The target was the CRISPR-associated endoribonuclease Cas2.

Target sequence: MFVVMAYDINVKRVNKALKIGRRYLSWTQNSLFEGELTKAQLAKLKAELKKVIKEDEDSIVFYLVRRPQYMERQVMGKEKGELGLIL

Starting nanobody sequence: QVQLQESGGGLVQAGGSLRLSCTYSGQTDSIRMIGWFRQAPGKERETVATIWMVVGYIQYADAVKGRFTISRDNAKDTVYLEMNSLKPEDTAVYYCASLTFINIRTPEWNWGQGTQVTVSS

Modelled complex:
């Protein structure tokens, strides 16, 4: 599945999160990673990021593109005014 | 802001071919994905093909796999849809759309005006 990961992480923790993100996804723009992952890889990525972020301060949004007609949004940490993607 | 303009639609016989063009402009550095979508009369709009512009990941709807090809020309800021082995059920208005992340928390869709494709039997 294709995954877009948008993040807003405190500077104290962001470098650790970037090191994790680069092992799974391509850093394509400031605060944005994208790439193809298996379900298992996505679960590992989430587990590693959970150990680094502070859930009451940091925000990570995953957009999962399983098919051209379908995009699922998943949030880790704080919800920060999400806009829905409808395809 | 991102602007998109489709061209290349028209009337074609079944079994024929057509190439659509989508020229994009404006704040194009923030474009992550460009896609082709279509809407036939009385039907909901459906995804046809998408391309993720930085990593090159491509997806097709099942109904067009093997017949349609999405591609890009970075020098011309253009995405193409090559449609081969066209069928009457491919008749629709075809739209180009972009997904941008201008703000990391605010994804934005931009749509073209559409181009008619009519496939006669």
């Amino acid at each position: 599945m294709f995954v877009v990961m948008a993040y807003d992480i405190n500077v104290k923790r962001v470098n650790k999160a970037l090191k994790i993100g680069r092992r799974y996804l391509s850093w394509t723009q400031n605060s944005l990673f994208e790439g193809e992952l298996t379900k298992a890889q996505l679960a590992k990525l989430k587990a590693e990021l959970k150990k680094v972020i502070k859930e009451d301060e940091d925000s990570i949004v995953f957009y999962l593109v399983r098919r051209p007609q379908y995009m699922e949004r998943q949030v880790m940490g704080k919800e920060k005014g999400e806009l829905g993607l409808i395809l | 802001q991102v602007q998109l303009q489709e061209s290349g639609g028209g009337l074609v016989q079944a079994g024929g071919s057509l190439r659509l063009s989508c020229t994009y402009s404006g704040q194009t550095d923030s474009i992550r994905m460009i896609g082709w979508f279509r809407q036939a009369p009385g039907k909901e709009r459906e995804t046809v093909a998408t391309i993720w512009m930085v990593v090159g990941y491509i997806q097709y709807a099942d109904a067009v796999k093997g017949r349609f090809t999405i591609s890009r020309d970075n020098a011309k800021d253009t995405v193409y849809l090559e449609m081969n082995s066209l069928k009457p059920e491919d008749t629709a208005v075809y739209y180009c759309a972009s997904l941008t992340f201008i703000n990391i928390r605010t994804p934005e869709w931009n749509w073209g005006q559409g181009t008619q494709v009519t496939v006669s039997s």

Every structure and effect described here came from computational prediction, not from measurement.

## Variant 1

With Y to S at position 57, Q to E at 59 and I to F at 104, the nanobody was predicted to bind about as favorably as the start, which remained the working design. In CDR2, S57 kept target F2 but lost target E36, and E59 put a like charge near that glutamate. In CDR3, F104 traded target Y7 and D8 for S31. The pose shifted, and new packing elsewhere may have offset the losses.

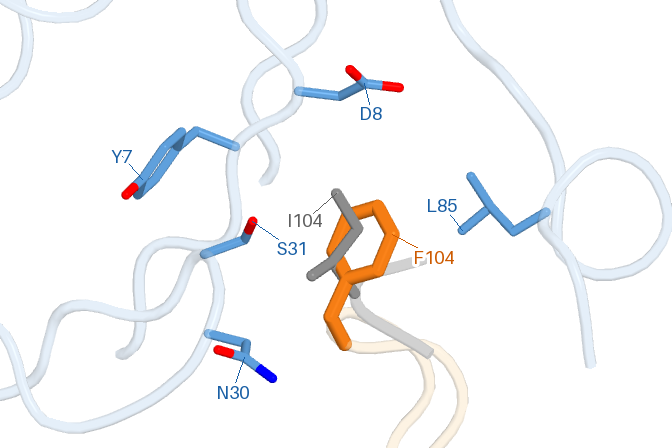
I to F at position 104 near target Y7, D8 and S31, with the old side chain gray, the new one orange and target residues blue. In every panel, a dashed line is a polar contact in that particular model; the text counts only contacts that most of the models share.

## Variant 2

Carrying V to A at position 54, Q to Y at 59 and R to H at 105, the binder formed a stronger predicted interaction and became the working design. H105 still lay against target K80 and added a hydrogen bond to target R73. A mostly neutral histidine plausibly suited these positive neighbors better than arginine, though its contribution was not isolated. A54 stayed on target T28, while Y59 only grazed target P68.

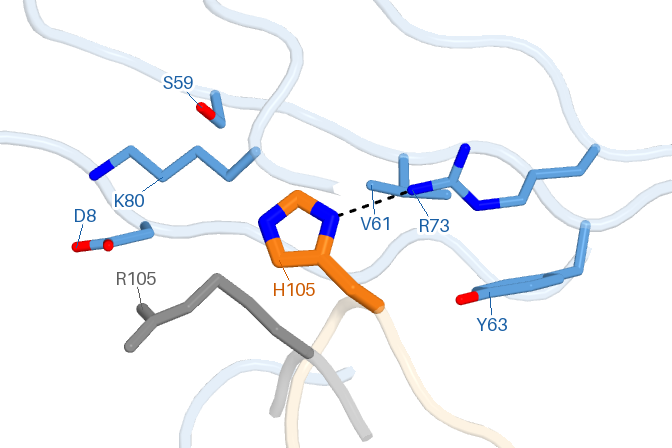
R to H at position 105, near target R73 and K80.

## Variant 3

The predicted verdict on S to Y at position 30 and L to F at 99 was worse binding. Y30 merely brushed target Q29, as serine had, and F99 kept leucine's partner, target M71. Neither ring found anything new, while binder I104 slipped from target Y7 and D8 toward S31, a possible cost.

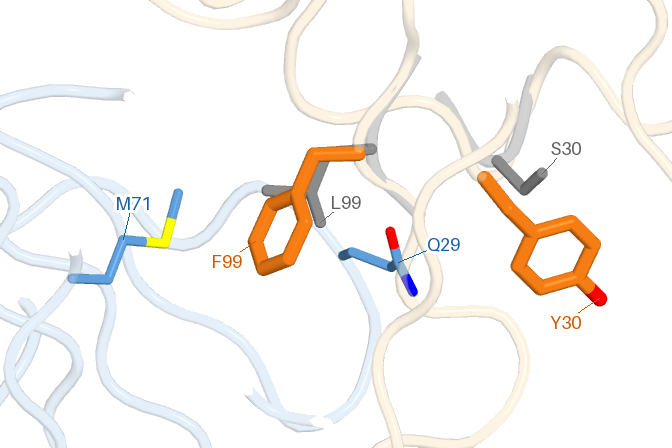
L to F at position 99 and S to Y at 30, with target M71 and Q29.

## Variant 4

In simulations, the variant with D to G at position 29, Y to F at 57 and P to G at 107 bound far less favorably than the working design. Y57 had rested on target F2 and E36, and P107 on target Y63 and M71. Glycines may have loosened the loops, but no reliable pose emerged, so contacts could not explain the result.

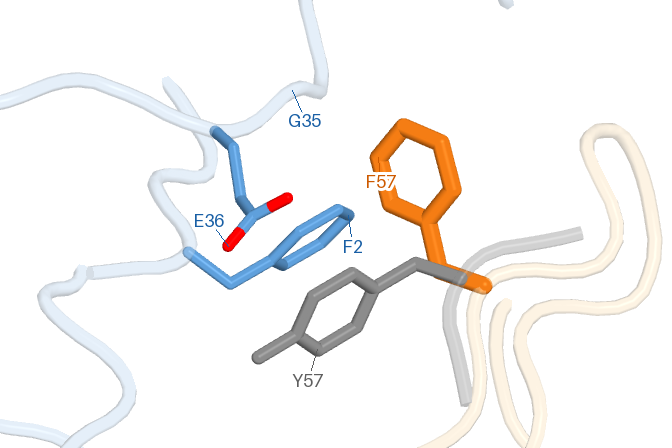
Y to F at position 57, laid onto the earlier design's pose beside target F2 and E36.

## Variant 5

With T to H at position 50, F to L at 101 and H to Q at 105, the modelled interaction was far weaker. L101 kept target L32 and Y63 but no longer reached V4, suggesting an underfilled hydrophobic patch. Q105 preserved the hydrogen bond to target R73 but exchanged target K80 for G81. The bulkier H50 made only glancing contact with target P68.

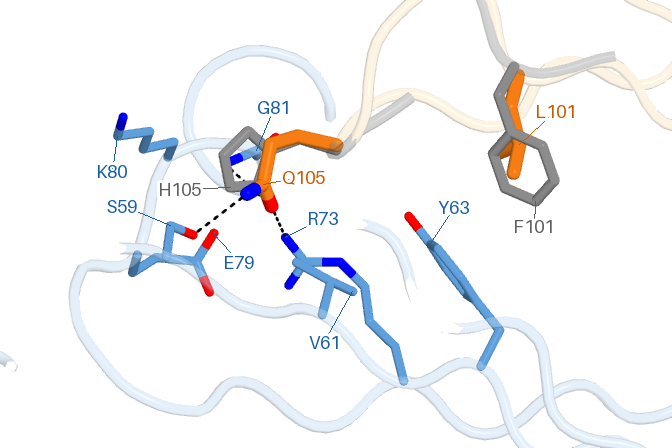
H to Q at position 105 and F to L at 101, near target Y63, R73 and K80.

## Variant 6

Predicted binding worsened with D to Y at position 29, Y to N at 57 and Y to Q at 59. N57 stayed on target F2 and hydrogen-bonded to target E36, Q59 settled against target P68, and Y29 found no lasting partner. Losses elsewhere may have outweighed the gains, including the salt bridge from binder R32 to target E34.

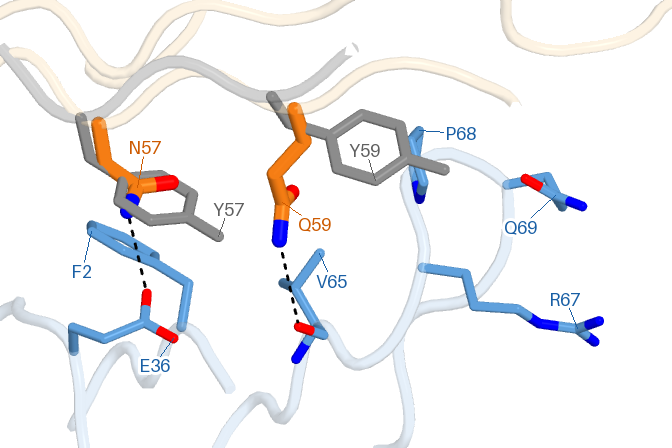
Y to N at position 57 and Y to Q at 59, near target F2, E36 and P68.

## Variant 7

In the modelled complex, the variant with F to L at position 101 and I to V at 104 bound far less favorably. Of target V4, L32 and Y63, L101 retained only L32. I104 had nestled against target A6, Y7, D8 and V61, with a backbone hydrogen bond to Y63, whereas V104 met just target A6 and S31. Both substitutions stayed hydrophobic, so size and shape probably mattered on these strands.

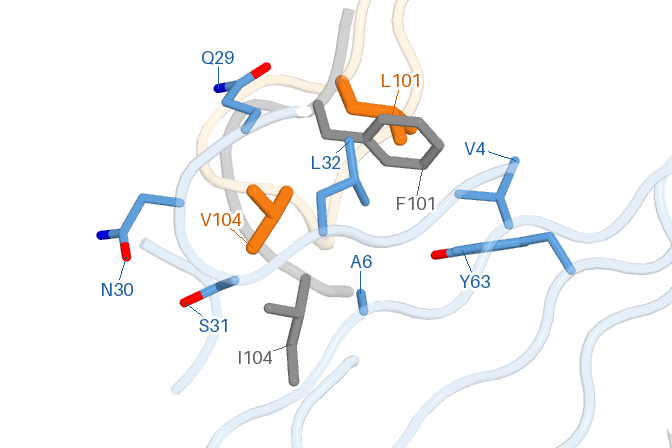
I to V at position 104 and F to L at 101, near target V4, A6, L32 and Y63.

## Variant 8

Carrying S to K at position 30, R to V at 32, Y to H at 57 and Y to D at 59, the binder made a stronger predicted interaction, and all four substitutions entered the working design. K30 gained a backbone hydrogen bond to target Q29. Yet V32 gave up arginine's hydrogen bond to target Q29 and salt bridge to E34, H57 kept target F2 but lost E36, and D59 had no stable partner. The contacts did not readily explain the gain.

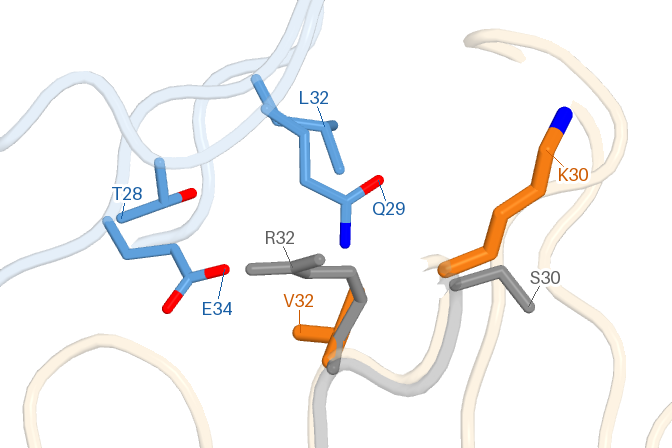
R to V at position 32 and S to K at 30, near target Q29, L32 and E34.

## Variant 9

For D to Y at position 29 and F to L at 101, the computed verdict was far worse binding. Leucine again lost target V4 and Y63, and binder K30 lost its backbone hydrogen bond to target Q29. Position 29 hardly engaged the target before or after, making the missing ring at 101 the likelier cause.

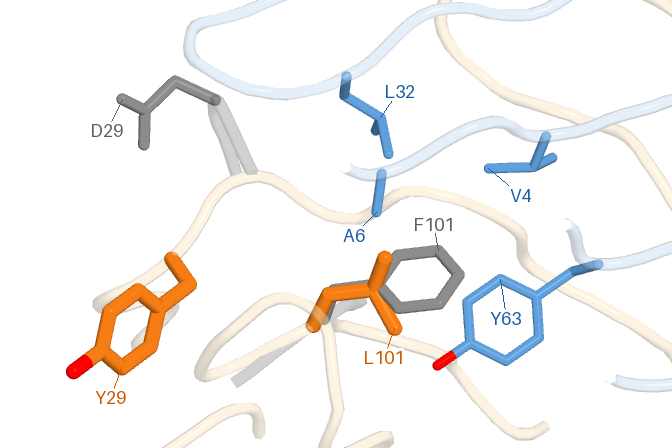
F to L at position 101 and D to Y at 29, with target V4, L32 and Y63.

## Variant 10

In simulations, the variant with D to E at position 29 and P to E at 107 bound much less favorably. Proline had sat against target Y63 and M71, but E107 only skimmed Y63, while position 29 stayed peripheral. A flexible, charged side chain was probably a poor replacement for a rigid ring on this largely nonpolar surface.

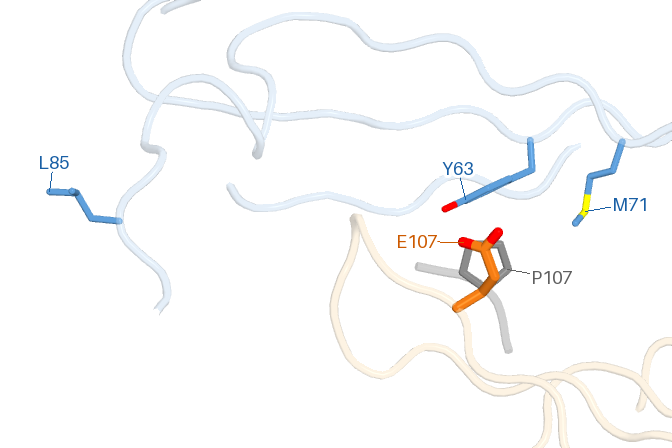
P to E at position 107, near target Y63 and M71.

## Variant 11

With F to M at position 101 and P to L at 107, the predicted interaction was weaker than the working design's. M101 held target L32 and Y63 but swapped V4 for A6, and L107 retained target Y63 and M71. Keeping hydrophobic contact may have limited the damage without reproducing the fit of the rings.

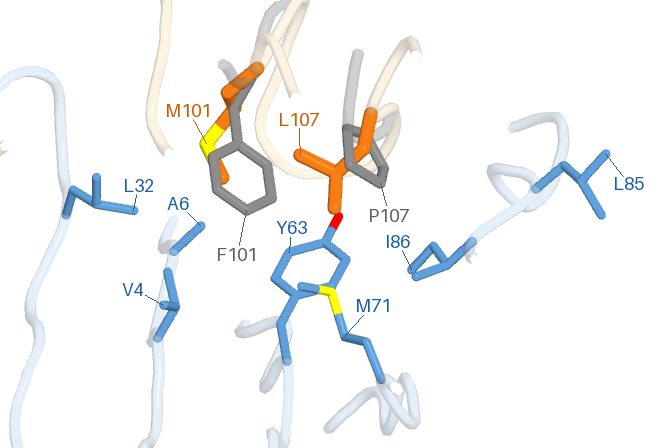
F to M at position 101 and P to L at 107, near target L32, Y63 and M71.

## Variant 12

Predicted binding worsened sharply with M to F at position 33, F to Y at 101 and I to L at 104. Previously, M33 had grazed target P68 while binder F101 and I104 covered the target's strands. Burying tyrosine's hydroxyl there could be costly, but the variant's pose was too uncertain to support an explanation.

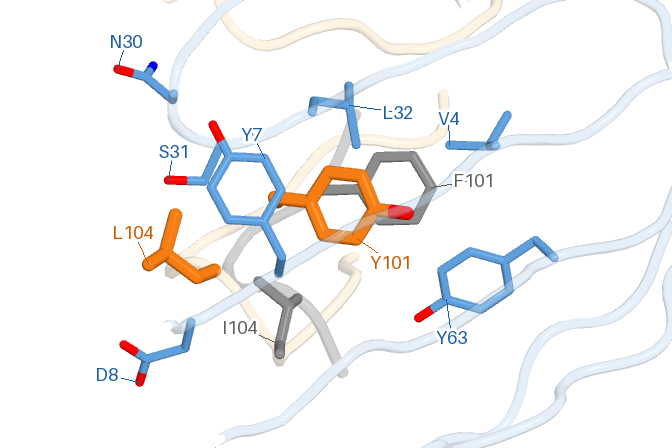
I to L at position 104 and F to Y at 101, with target V4, Y7, L32 and Y63.

## Variant 13

The modelled variant with I to V at position 31, V to H at 32 and T to I at 50 bound far less favorably. H32 gained packing against target L32, but V31 lost a faint contact with target Q29, and I50 left target P68. Binder I104 also lost target S59 and V61, suggesting that the disturbance spread to CDR3.

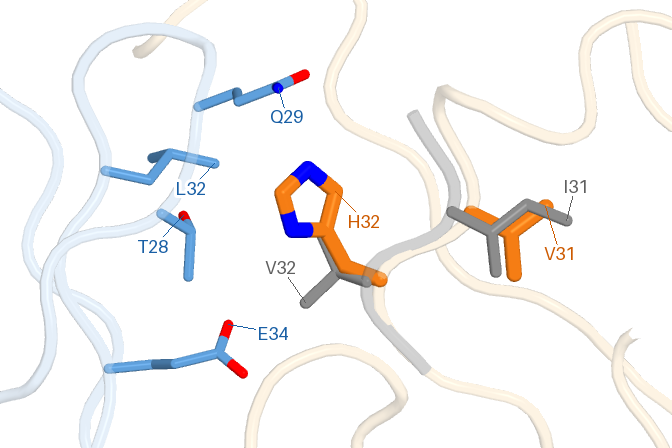
V to H at position 32 and I to V at 31, near target Q29 and L32.

## Variant 14

Carrying V to K at position 32, H to Y at 105 and W to Y at 109, the binder formed a far weaker predicted interaction. K32 gained a hydrogen bond to target T28 and a salt bridge to E34. Y105 reached target D8, V61 and Y63 but lost the hydrogen bond to R73, and may have displaced binder I104 from target S59 and V61. Y109 lost tryptophan's contact with target Q69.

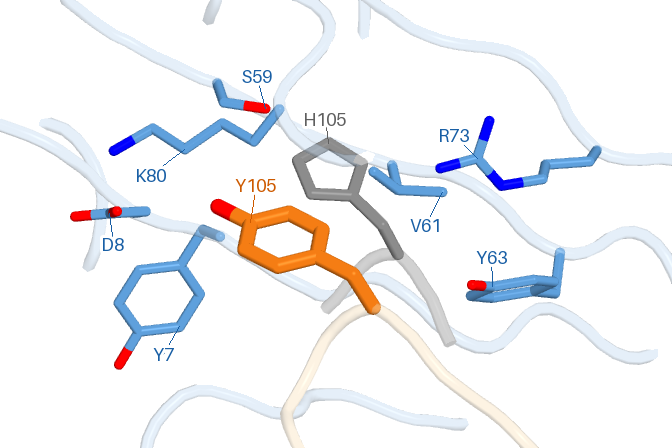
H to Y at position 105, near target D8, V61, R73 and K80.

## Variant 15

The computed verdict on I to L at position 31, L to I at 99, I to F at 104 and H to W at 105 was much worse binding. F104 relinquished target S59, V61 and the backbone hydrogen bond to Y63. W105 took over the V61 and Y63 contacts but lost target R73, so the adjacent large rings may have rearranged the loop. I99 loosened from target M71, and L31 remained marginal.

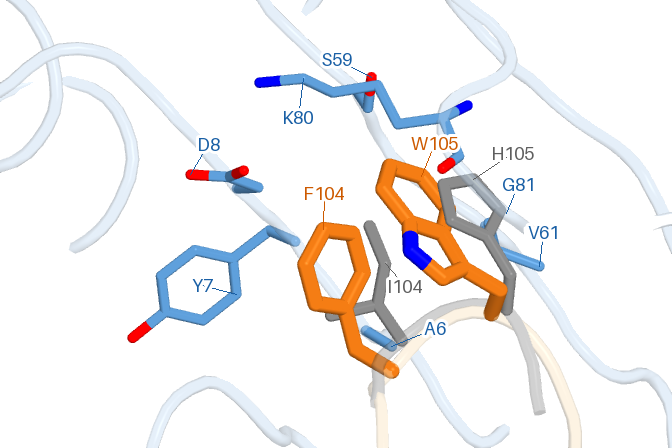
H to W at position 105 and I to F at 104, near target Y7, D8, V61 and K80.

## Variant 16

In simulations, the variant with D to G at position 29, V to I at 32 and I to V at 104 bound far less favorably. G29 stayed peripheral and I32 reached target L32, but V104 exchanged isoleucine's whole set of contacts for target S31 alone. As in variant 7, valine seemed too short to hold that site.

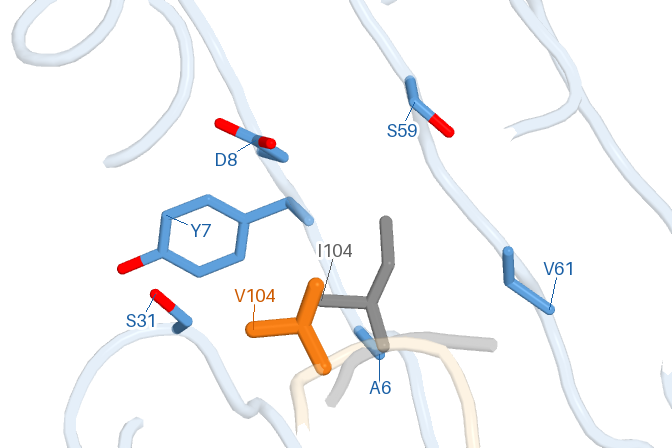
I to V at position 104, near target A6, S31 and V61.

## Variant 17

With T to A at position 50 and D to Y at 59, the predicted interaction was stronger, and both substitutions were kept. A50 preserved threonine's contact with target P68, while Y59 lay against target R67 and P68, where aspartate had found no hold. Tyrosine had only grazed that proline in variant 2, so the smaller alanine may have helped it settle.

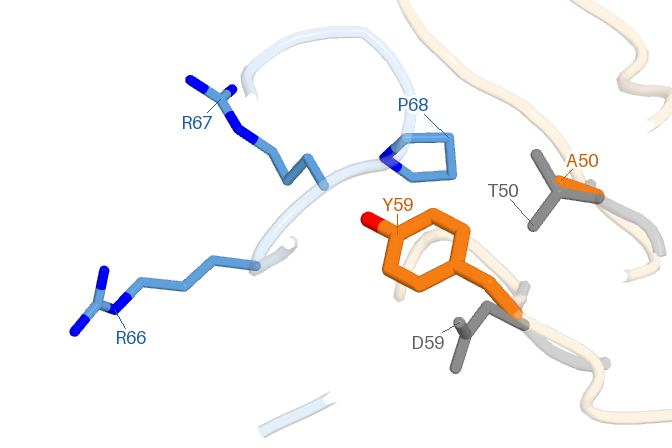
D to Y at position 59 and T to A at 50, near target R66, R67 and P68.

## What Cas2 asks of a binder

Variant 17 was the best design overall, with far better predicted binding than the start. Built through variants 2, 8 and 17, it differed from the starting nanobody by K30, V32, A50, A54, H57, Y59 and H105.

Final sequence: QVQLQESGGGLVQAGGSLRLSCTYSGQTDKIVMIGWFRQAPGKERETVAAIWMAVGHIYYADAVKGRFTISRDNAKDTVYLEMNSLKPEDTAVYYCASLTFINIHTPEWNWGQGTQVTVSS

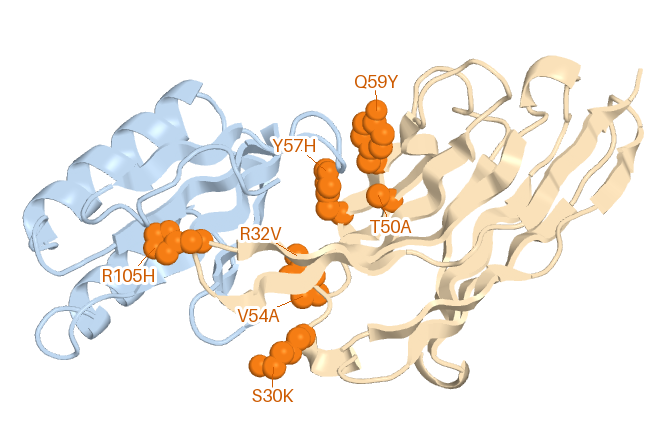
The final complex, with the target pale blue, the binder pale orange and side chains that differ from the start as orange spheres.

The predictions favored a closely fitted, largely hydrophobic CDR3: F101 on target V4, L32 and Y63; I104 on target A6, Y7, D8, S59 and V61; and P107 on target Y63 and M71. Beside these, histidine at binder position 105 suited target R73 and K80. In CDR2, the unvaried W52 covered target F2, V4 and V65, while a small residue at 50 paired well with tyrosine at 59 around target P68. In CDR1, K30 and a compact V32 were favored near target Q29.

Because substitutions came in groups, these preferences remain inferences. The predictions argued against replacing F101 or P107, shortening I104, or adding bulk at binder positions 50 and 105. They also gave little reason to pursue a salt bridge with target E34 at the expense of CDR3's fit against the strands.